# Substitutions in a minibinder against a pRiA4b Orf3-like protein

The target is a bacterial plasmid pRiA4b Orf3-like domain-containing protein.

Target sequence: MILTLRVECVFGLHLENQCIRVIEIDEQMSLYDLHDAIQDAVGFDRDHPFAFFVANSASPFARRRWLTDAEGWDDQENYFRNTRLSDVYPLNRKHLYYLFDFGDDWTFEIRRGRRANPPEDRVRYPRVVSRTGPNPQQYPNIDGW

Starting binder sequence: SKYKKLSKEELIAAYKKLHKELKASVIDPFSGKIKMKSKESFSEFILKNQMEIREVFTLIKAQ

In silico complex, binder last:
Amino acid sequence: MILTLRVECVFGLHLENQCIRVIEIDEQMSLYDLHDAIQDAVGFDRDHPFAFFVANSASPFARRRWLTDAEGWDDQENYFRNTRLSDVYPLNRKHLYYLFDFGDDWTFEIRRGRRANPPEDRVRYPRVVSRTGPNPQQYPNIDGW
Amino acid sequence: SKYKKLSKEELIAAYKKLHKELKASVIDPFSGKIKMKSKESFSEFILKNQMEIREVFTLIKAQ
């Protein structure tokens, strides 16, 4: 089944403009595939560590439930590649968050649409079906600050 | 804080250094992949580093 995910950049140290990407993705795809789809949707380079968490809000003071292998702390990338979106959802009154670049704190709130749909013929997933606002600037000109 | 005494140029250098150190502390040098040692400490690690970098950035923008 295809999930509709509203991905909103809710914080980043250099965030200037609203940024929303609506992504259709198969629920059998992994957290790594979701990471990859978000990076493509906002035009970022894949040059920093990332993580996922579940929380009530994006606040750094809110309790965050990090999605991680409880026994295998040594290979978090393998955990993301093997955790399907169907293993994450449903969430009870909470949102999924994608954190990219632990310094600049690029934080994306991921809201699942209420309906899952069968895949459409001849459509590749994941795909971006809606874009609000420009791509955030991952690397502003620091010298002009 | 120790950053309030710094010039804008020194603050930009501190910002770059903090980012470099943070990335190095979470990336396994042999595989180039993320290694997290304890999920109980991860929130504290992230918050501490983000607060420090945010302070430096705020001081840069105040210049």
């Amino acid at each position: 089944m295809i999930l509709t995910l509203r991905v909103e950049c809710v914080f980043g140290l250099h965030l200037e403009n609203q940024c929303i990407r609506v992504i259709e993705i198969d629920e059998q795809m992994s957290l790594y595939d979701l990471h990859d789809a978000i990076q493509d949707a906002v035009g970022f380079d894949r040059d920093h560590p990332f993580a996922f968490f579940v929380a009530n809000s994006a606040s750094p003071f809110a309790r965050r439930r990090w999605l991680t292998d409880a026994e295998g702390w040594d290979d978090q990338e393998n955990y993301f590649r093997n955790t399907r979106l169907s293993d994450v959802y449903p969430l009870n009154r909470k949102h999924l968050y994608y954190l990219f670049d632990f310094g600049d704190d690029w934080t994306f709130e991921i809201r699942r649409g209420r309906r899952a749909n069968p895949p459409e013929d001849r459509v590749r997933y994941p795909r971006v079906v809606s874009r609000t606002g420009p791509n955030p600037q991952q690397y502003p000109n620091i010298d002009g600050w | 804080s120790k950053y309030k005494k710094l010039s804008k140029e020194e603050l930009i250098a501190a910002y770059k250094k903090l980012h470099k150190e943070l990335k190095a502390s979470v990336i396994d040098p042999f595989s180039g992949k993320i290694k997290m040692k304890s999920k109980e400490s991860f929130s504290e690690f992230i918050l501490k580093n983000q607060m420090e970098i945010r302070e430096v950035f705020t001081l840069i923008k105040a210049q």

All structures and binding outcomes described here are computed predictions, not experimental measurements.

## Variant 1: K8→Y and V26→Y

The starting binder is the first template, the design to which substitutions are made and against which they are judged. Introducing K8→Y and V26→Y into its helix 1 is predicted to impair binding. K8 rests against target W145 and hydrogen-bonds to its backbone, whereas Y8 bonds to the backbone of target I142, which loses contact with binder K16. Y26 retains valine's packing against target P49 and F102. Either tyrosine could be responsible, and neither is kept.

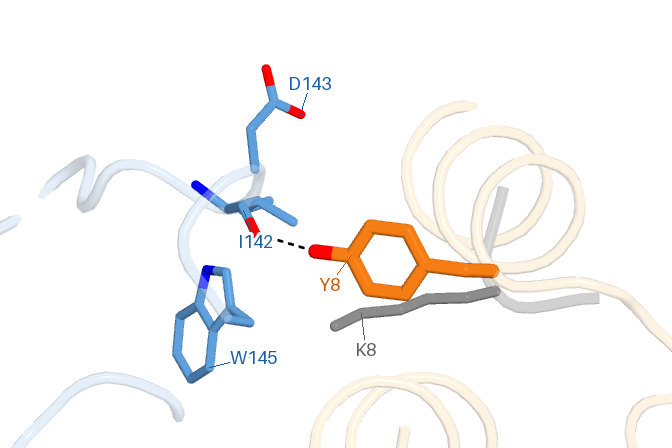
K8→Y near target I142, D143 and W145, with the old side chain in gray, the new one in orange and target residues in blue. The close-ups each come from a single predicted structure, whose polar contacts are dashed; the text goes by what most predictions agree on, which may be fewer bonds.

## Variant 2: F42→M and I60→L

With F42→M and I60→L in helix 2, the binder ranks far worse. In the template, F42 lies against target W66 and F102, and I60 against target W145. The variant cannot be placed reliably on the target, so its contacts are unknown. A flexible methionine may be a poor replacement for a ring among aromatic neighbours, although its effect cannot be separated from the leucine's.

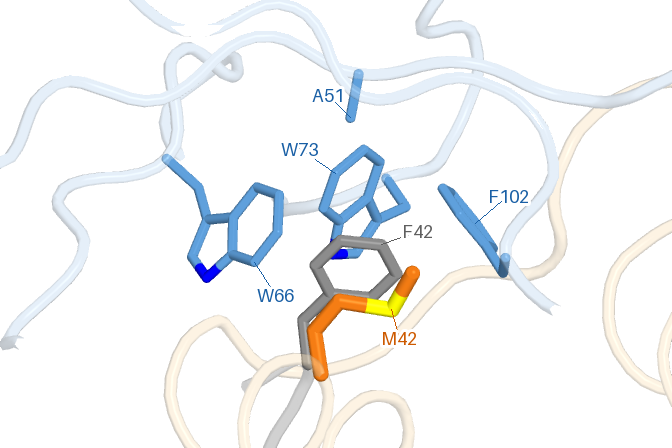
F42→M with target A51, W66, W73 and F102.

## Variant 3: K8→R and K39→Y

Pairing K8→R in helix 1 with K39→Y in helix 2 leaves predicted binding about the same. R8 stays against target W145 without the backbone hydrogen bond, and Y39 exchanges target T68 for R64 and W66. Binder K16 again loses target I142, so that loss alone probably does not explain variant 1. The template is unchanged.

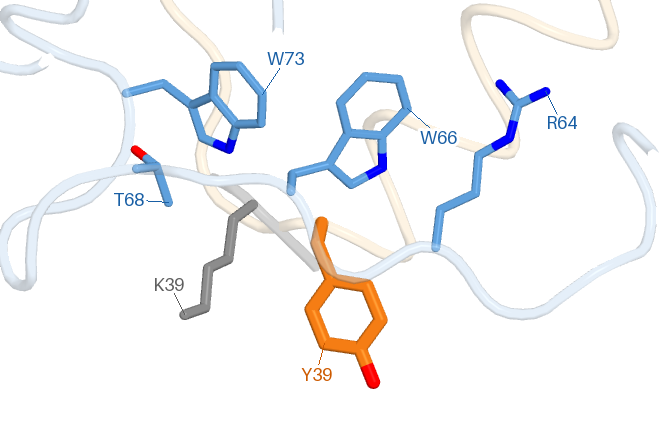
K39→Y with target R64, W66, T68 and W73.

## Variant 4: Q50→D

The helix 2 substitution Q50→D comes out far behind in the prediction. Q50 touches and hydrogen-bonds to target D105, while no dependable arrangement emerges for D50. Aspartate is shorter, lacks the amide donor and would bring a negative charge toward another carboxylate, making repulsion a plausible cause.

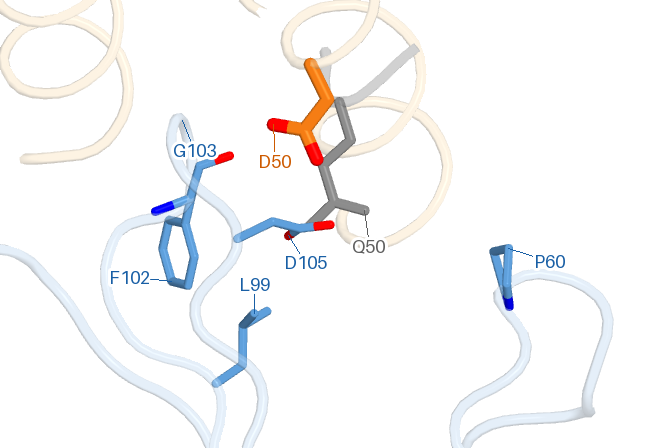
Q50→D with target P60, F102, G103 and D105.

## Variant 5: H19→K

In helix 1, H19→K is predicted to improve binding. Histidine lies against target G103 and D104 and hydrogen-bonds to the latter. Lysine forms salt bridges with both D101 and D104 of the target, so its reach and positive charge appear to suit this acidic patch. Binder R54 also gains contact with target F11. This variant becomes the template.

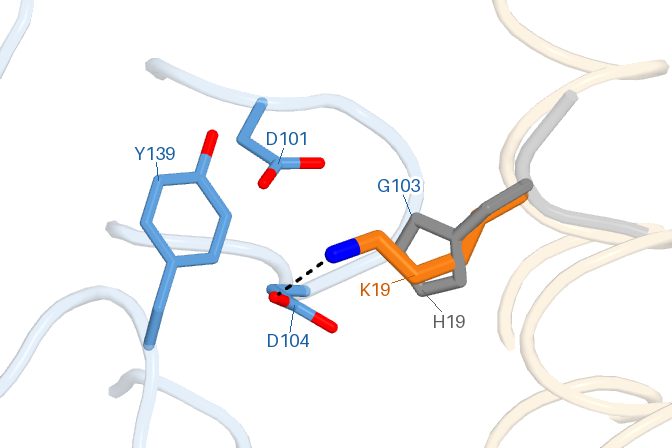
H19→K with target D101, G103, D104 and Y139.

## Variant 6: I46→V

Shortening a helix 2 side chain by I46→V gives a variant that ranks worse. Isoleucine reaches target F102, but valine only grazes target R64 and L99. Nearby, binder L47 loses target P60, and binder Q50 loses a hydrogen bond to the F102 backbone. The missing carbon probably loosens local packing, despite contacts gained by binder V26 and F42.

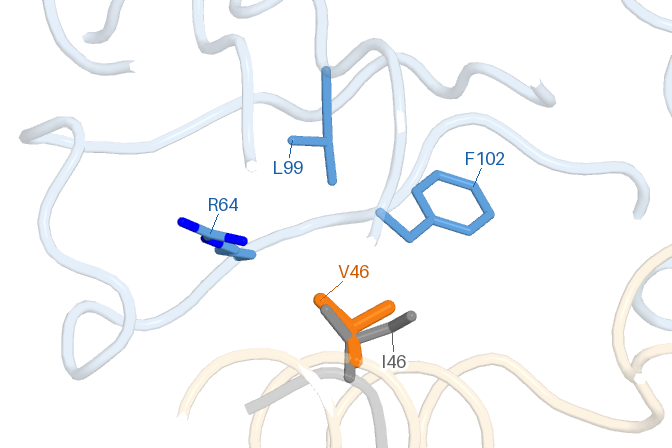
I46→V with target R64, L99 and F102.

## Variant 7: K39→Q

K39→Q, in helix 2, makes little difference to the ranking. Lysine contacts target W66 and T68 in this template; glutamine contacts target R65, W66 and W73 and hydrogen-bonds to the W66 backbone. Elsewhere, contacts are both gained and lost. Together with variant 3, this suggests a tolerant position, and K39 stays.

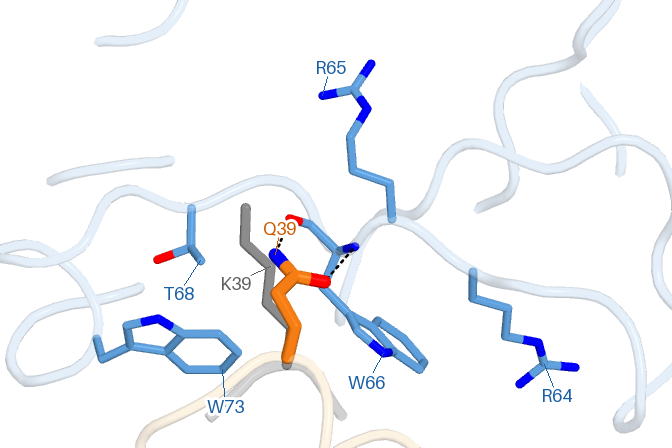
K39→Q with target R65, W66, T68 and W73.

## Variant 8: L22→Y

A binder carrying L22→Y in helix 1 is predicted to bind far more weakly. Leucine simply sits against target F102. Tyrosine spreads across target H48, P49 and D101 through G103, hydrogen-bonding to H48, D101 and the F102 backbone, while binder Q50 loses its own bond to that backbone. The contacts do not readily explain so large a decline, though fitting a bulky polar ring here may carry a cost.

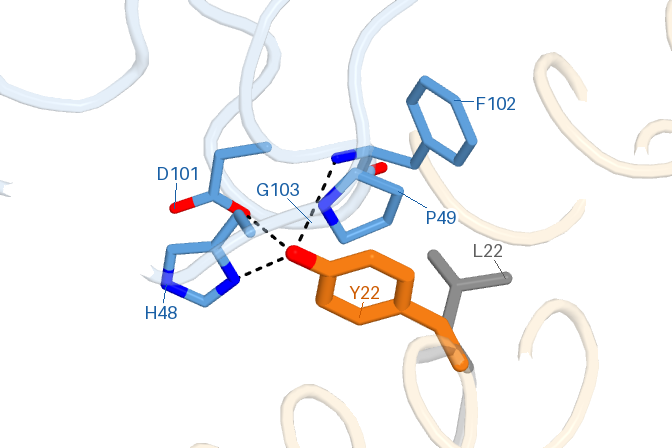
L22→Y with target H48, P49, D101, F102 and G103.

## Variant 9: K19→R and F57→L

Together, K19→R in helix 1 and F57→L in helix 2 rank far worse. The template's K19 bridges target D101 and D104, and its F57 meets target L13, H14 and W145. The variant's placement is too uncertain to interpret. Arginine preserves charge and leucine preserves hydrophobicity, so shape presumably matters at one or both sites.

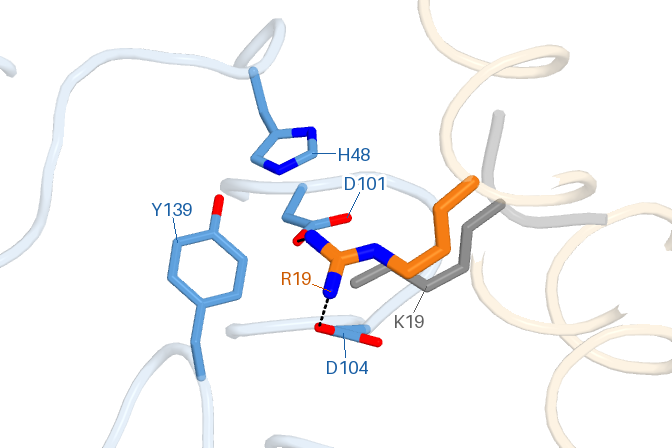
K19→R with target H48, D101, D104 and Y139.

## Variant 10: K35→H

In the loop between the binder's helices, K35→H comes out about level with the template. Lysine only skims target D74, and histidine is similarly peripheral to target W73 and D74. Such light contact may explain the indifference, even though binder I34 now meets W73. The substitution is not retained.

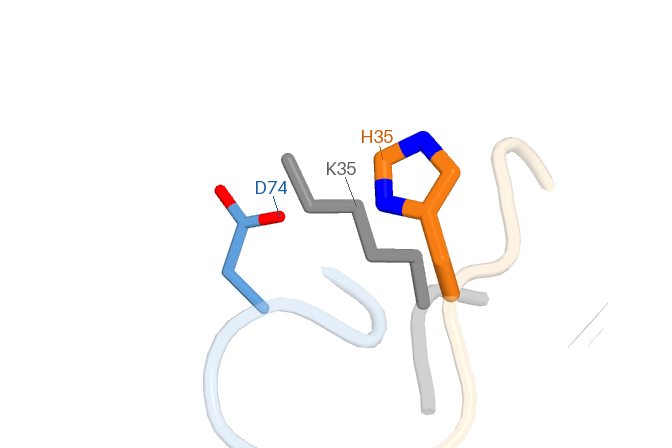
K35→H with target D74.

## Variant 11: K16→R and K19→H

Combining K16→R with the reversion K19→H, both in helix 1, is predicted to impair binding. K16 forms a salt bridge with target D143, whereas R16 merely brushes target I142. H19 gives up the salt bridges to target D101 and D104 for its earlier hydrogen bond and packing. The result agrees with the preference for lysine in variant 5, leaving arginine's share uncertain.

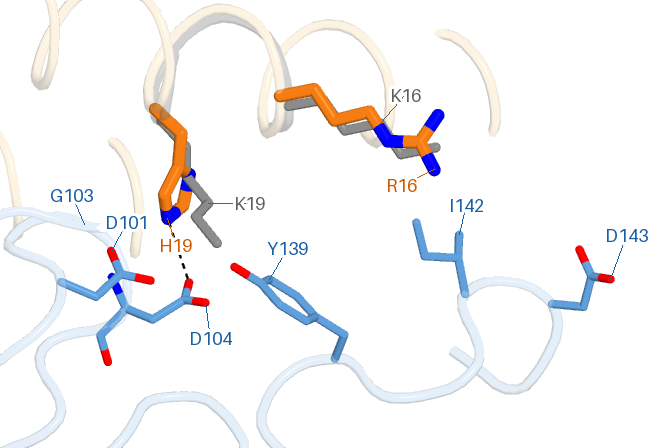
K16→R and K19→H with target D101, D104, I142 and D143.

## Variant 12: R54→V

R54→V in helix 2 falls far behind in the prediction. Arginine lies along target F11 and forms a salt bridge with target D105. Valine, short and uncharged, does neither and scarcely reaches target L13. Binder L47 and Q50 also lose contacts with target P60 and F102, respectively, suggesting that the disturbance extends along the helix.

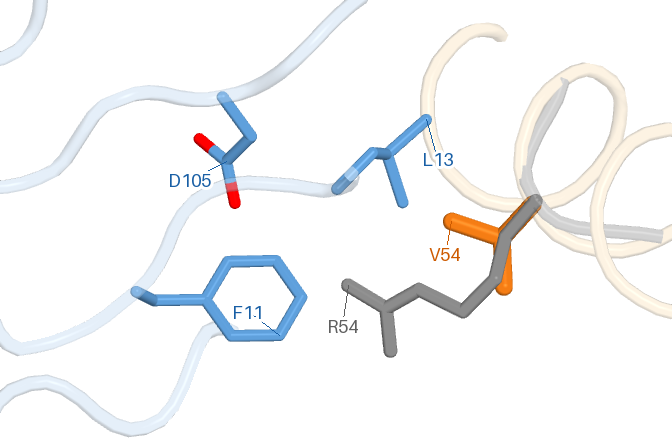
R54→V with target F11, L13 and D105.

## Variant 13: I12→V and K23→N

The helix 1 pair I12→V and K23→N comes out ahead in the prediction. V12 makes lighter contact than isoleucine with target I142 and D143. K23 touches target H48 and bonds to the D47 backbone; N23 instead settles against target P49, D101 and F102, hydrogen-bonding to D101 and the F102 backbone. Binder K19 gains target G103, although binder K33 loses a salt bridge to target D75. The compact amide may suit this polar site, but neither substitution is tested alone. Both enter the template.

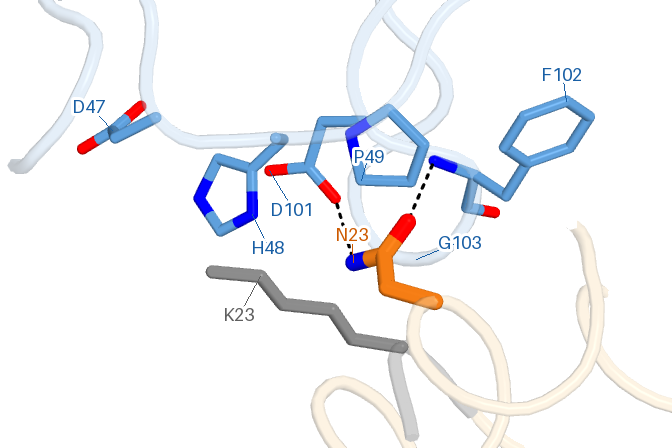
K23→N with target D47, H48, P49, D101 and F102.

## Variant 14: R54→L

On the new template, R54→L in helix 2 is predicted to impair binding greatly. Arginine contacts target F11, while leucine only brushes target L13. Here the template shows no salt bridge from R54, so losing that bond cannot be the whole explanation. Both valine and leucine may lack the reach this position needs.

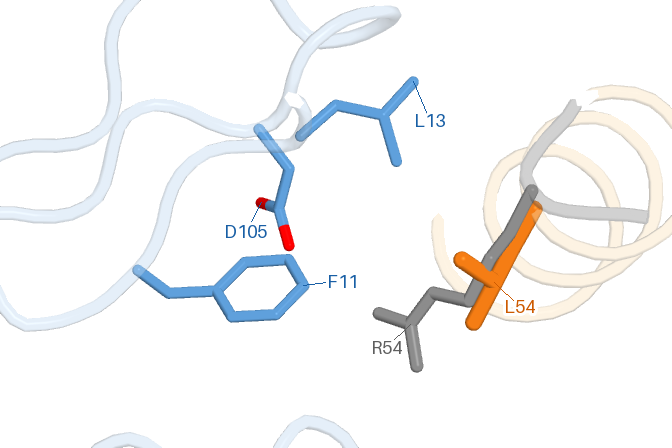
R54→L with target F11, L13 and D105.

## Variant 15: V12→H and N23→Y

Placing V12→H and N23→Y in helix 1 yields a variant that ranks far worse. H12, like valine, hardly engages target I142 and D143. Y23 hydrogen-bonds to target H48 and D101 but loses asparagine's contacts with F102. Farther away, binder F57 and I60 both lose target W145. The larger side chains may shift how the helices sit, though their effects are not separated.

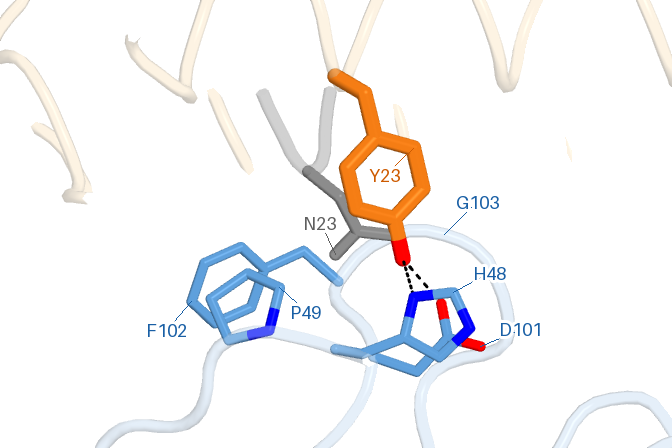
N23→Y with target H48, P49, D101 and F102.

## Variant 16: P29→I

With P29→I, late in helix 1, the binder is predicted to bind far more tightly. Proline has no consistent contact with the target, whereas isoleucine rests against target W73. Neighbouring binder F30 gains target A51 and W73, and binder N23 gains a hydrogen bond to target H48 while losing its packing against D101. Isoleucine supplies both hydrophobic surface and the backbone NH that proline lacks, which may help the helix position F30. The substitution is kept.

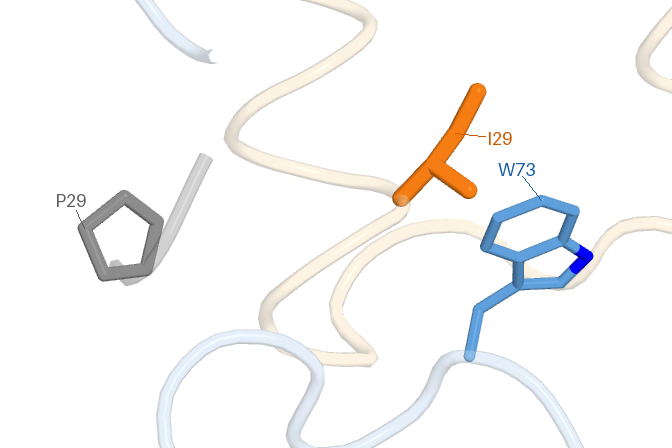
P29→I with target W73, the old binder superimposed on the new pose.

## The resulting design

Variant 16 is the best overall, carrying I12→V, H19→K, K23→N and P29→I. It ranks far better than the starting binder, and its interface is predicted with confidence.

Final binder sequence: SKYKKLSKEELVAAYKKLKKELNASVIDIFSGKIKMKSKESFSEFILKNQMEIREVFTLIKAQ

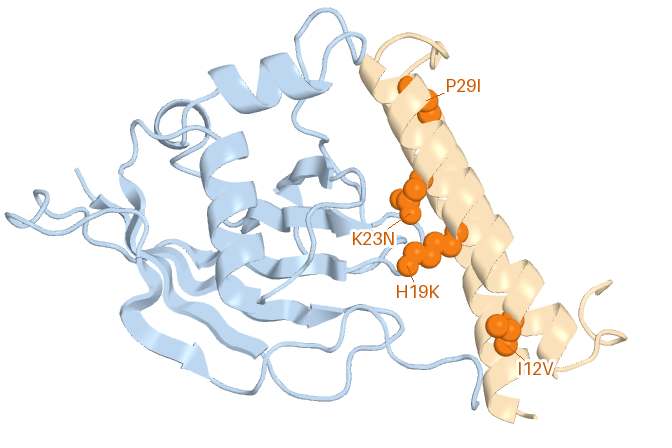
The whole final complex, with the target in pale blue, the binder in pale orange and side chains that differ from the start as orange spheres.

## What the predictions favor

The predictions favor well-fitted hydrophobic side chains around the target's aromatic residues. Binder L22, V26, F30, F42 and I46 gather around target F102; binder I29, F30 and F42 cover target W73; and binder F57 and I60 meet target W145. Single substitutions support leucine over tyrosine at 22, isoleucine over proline at 29 and isoleucine over valine at 46. Support for keeping V26, F42, F57 and I60 comes only from paired changes.

The target's acidic D101, D104 and D105 are best matched by positive charges and amides: lysine at binder position 19, glutamine at 50, arginine at 54 and probably asparagine at 23. Binder positions 35 and 39 appear more permissive.

The changes to avoid, by these predictions, are aspartate at 50, valine or leucine at 54, and tyrosine at 22 and possibly 23, even where the larger ring offers new hydrogen bonds.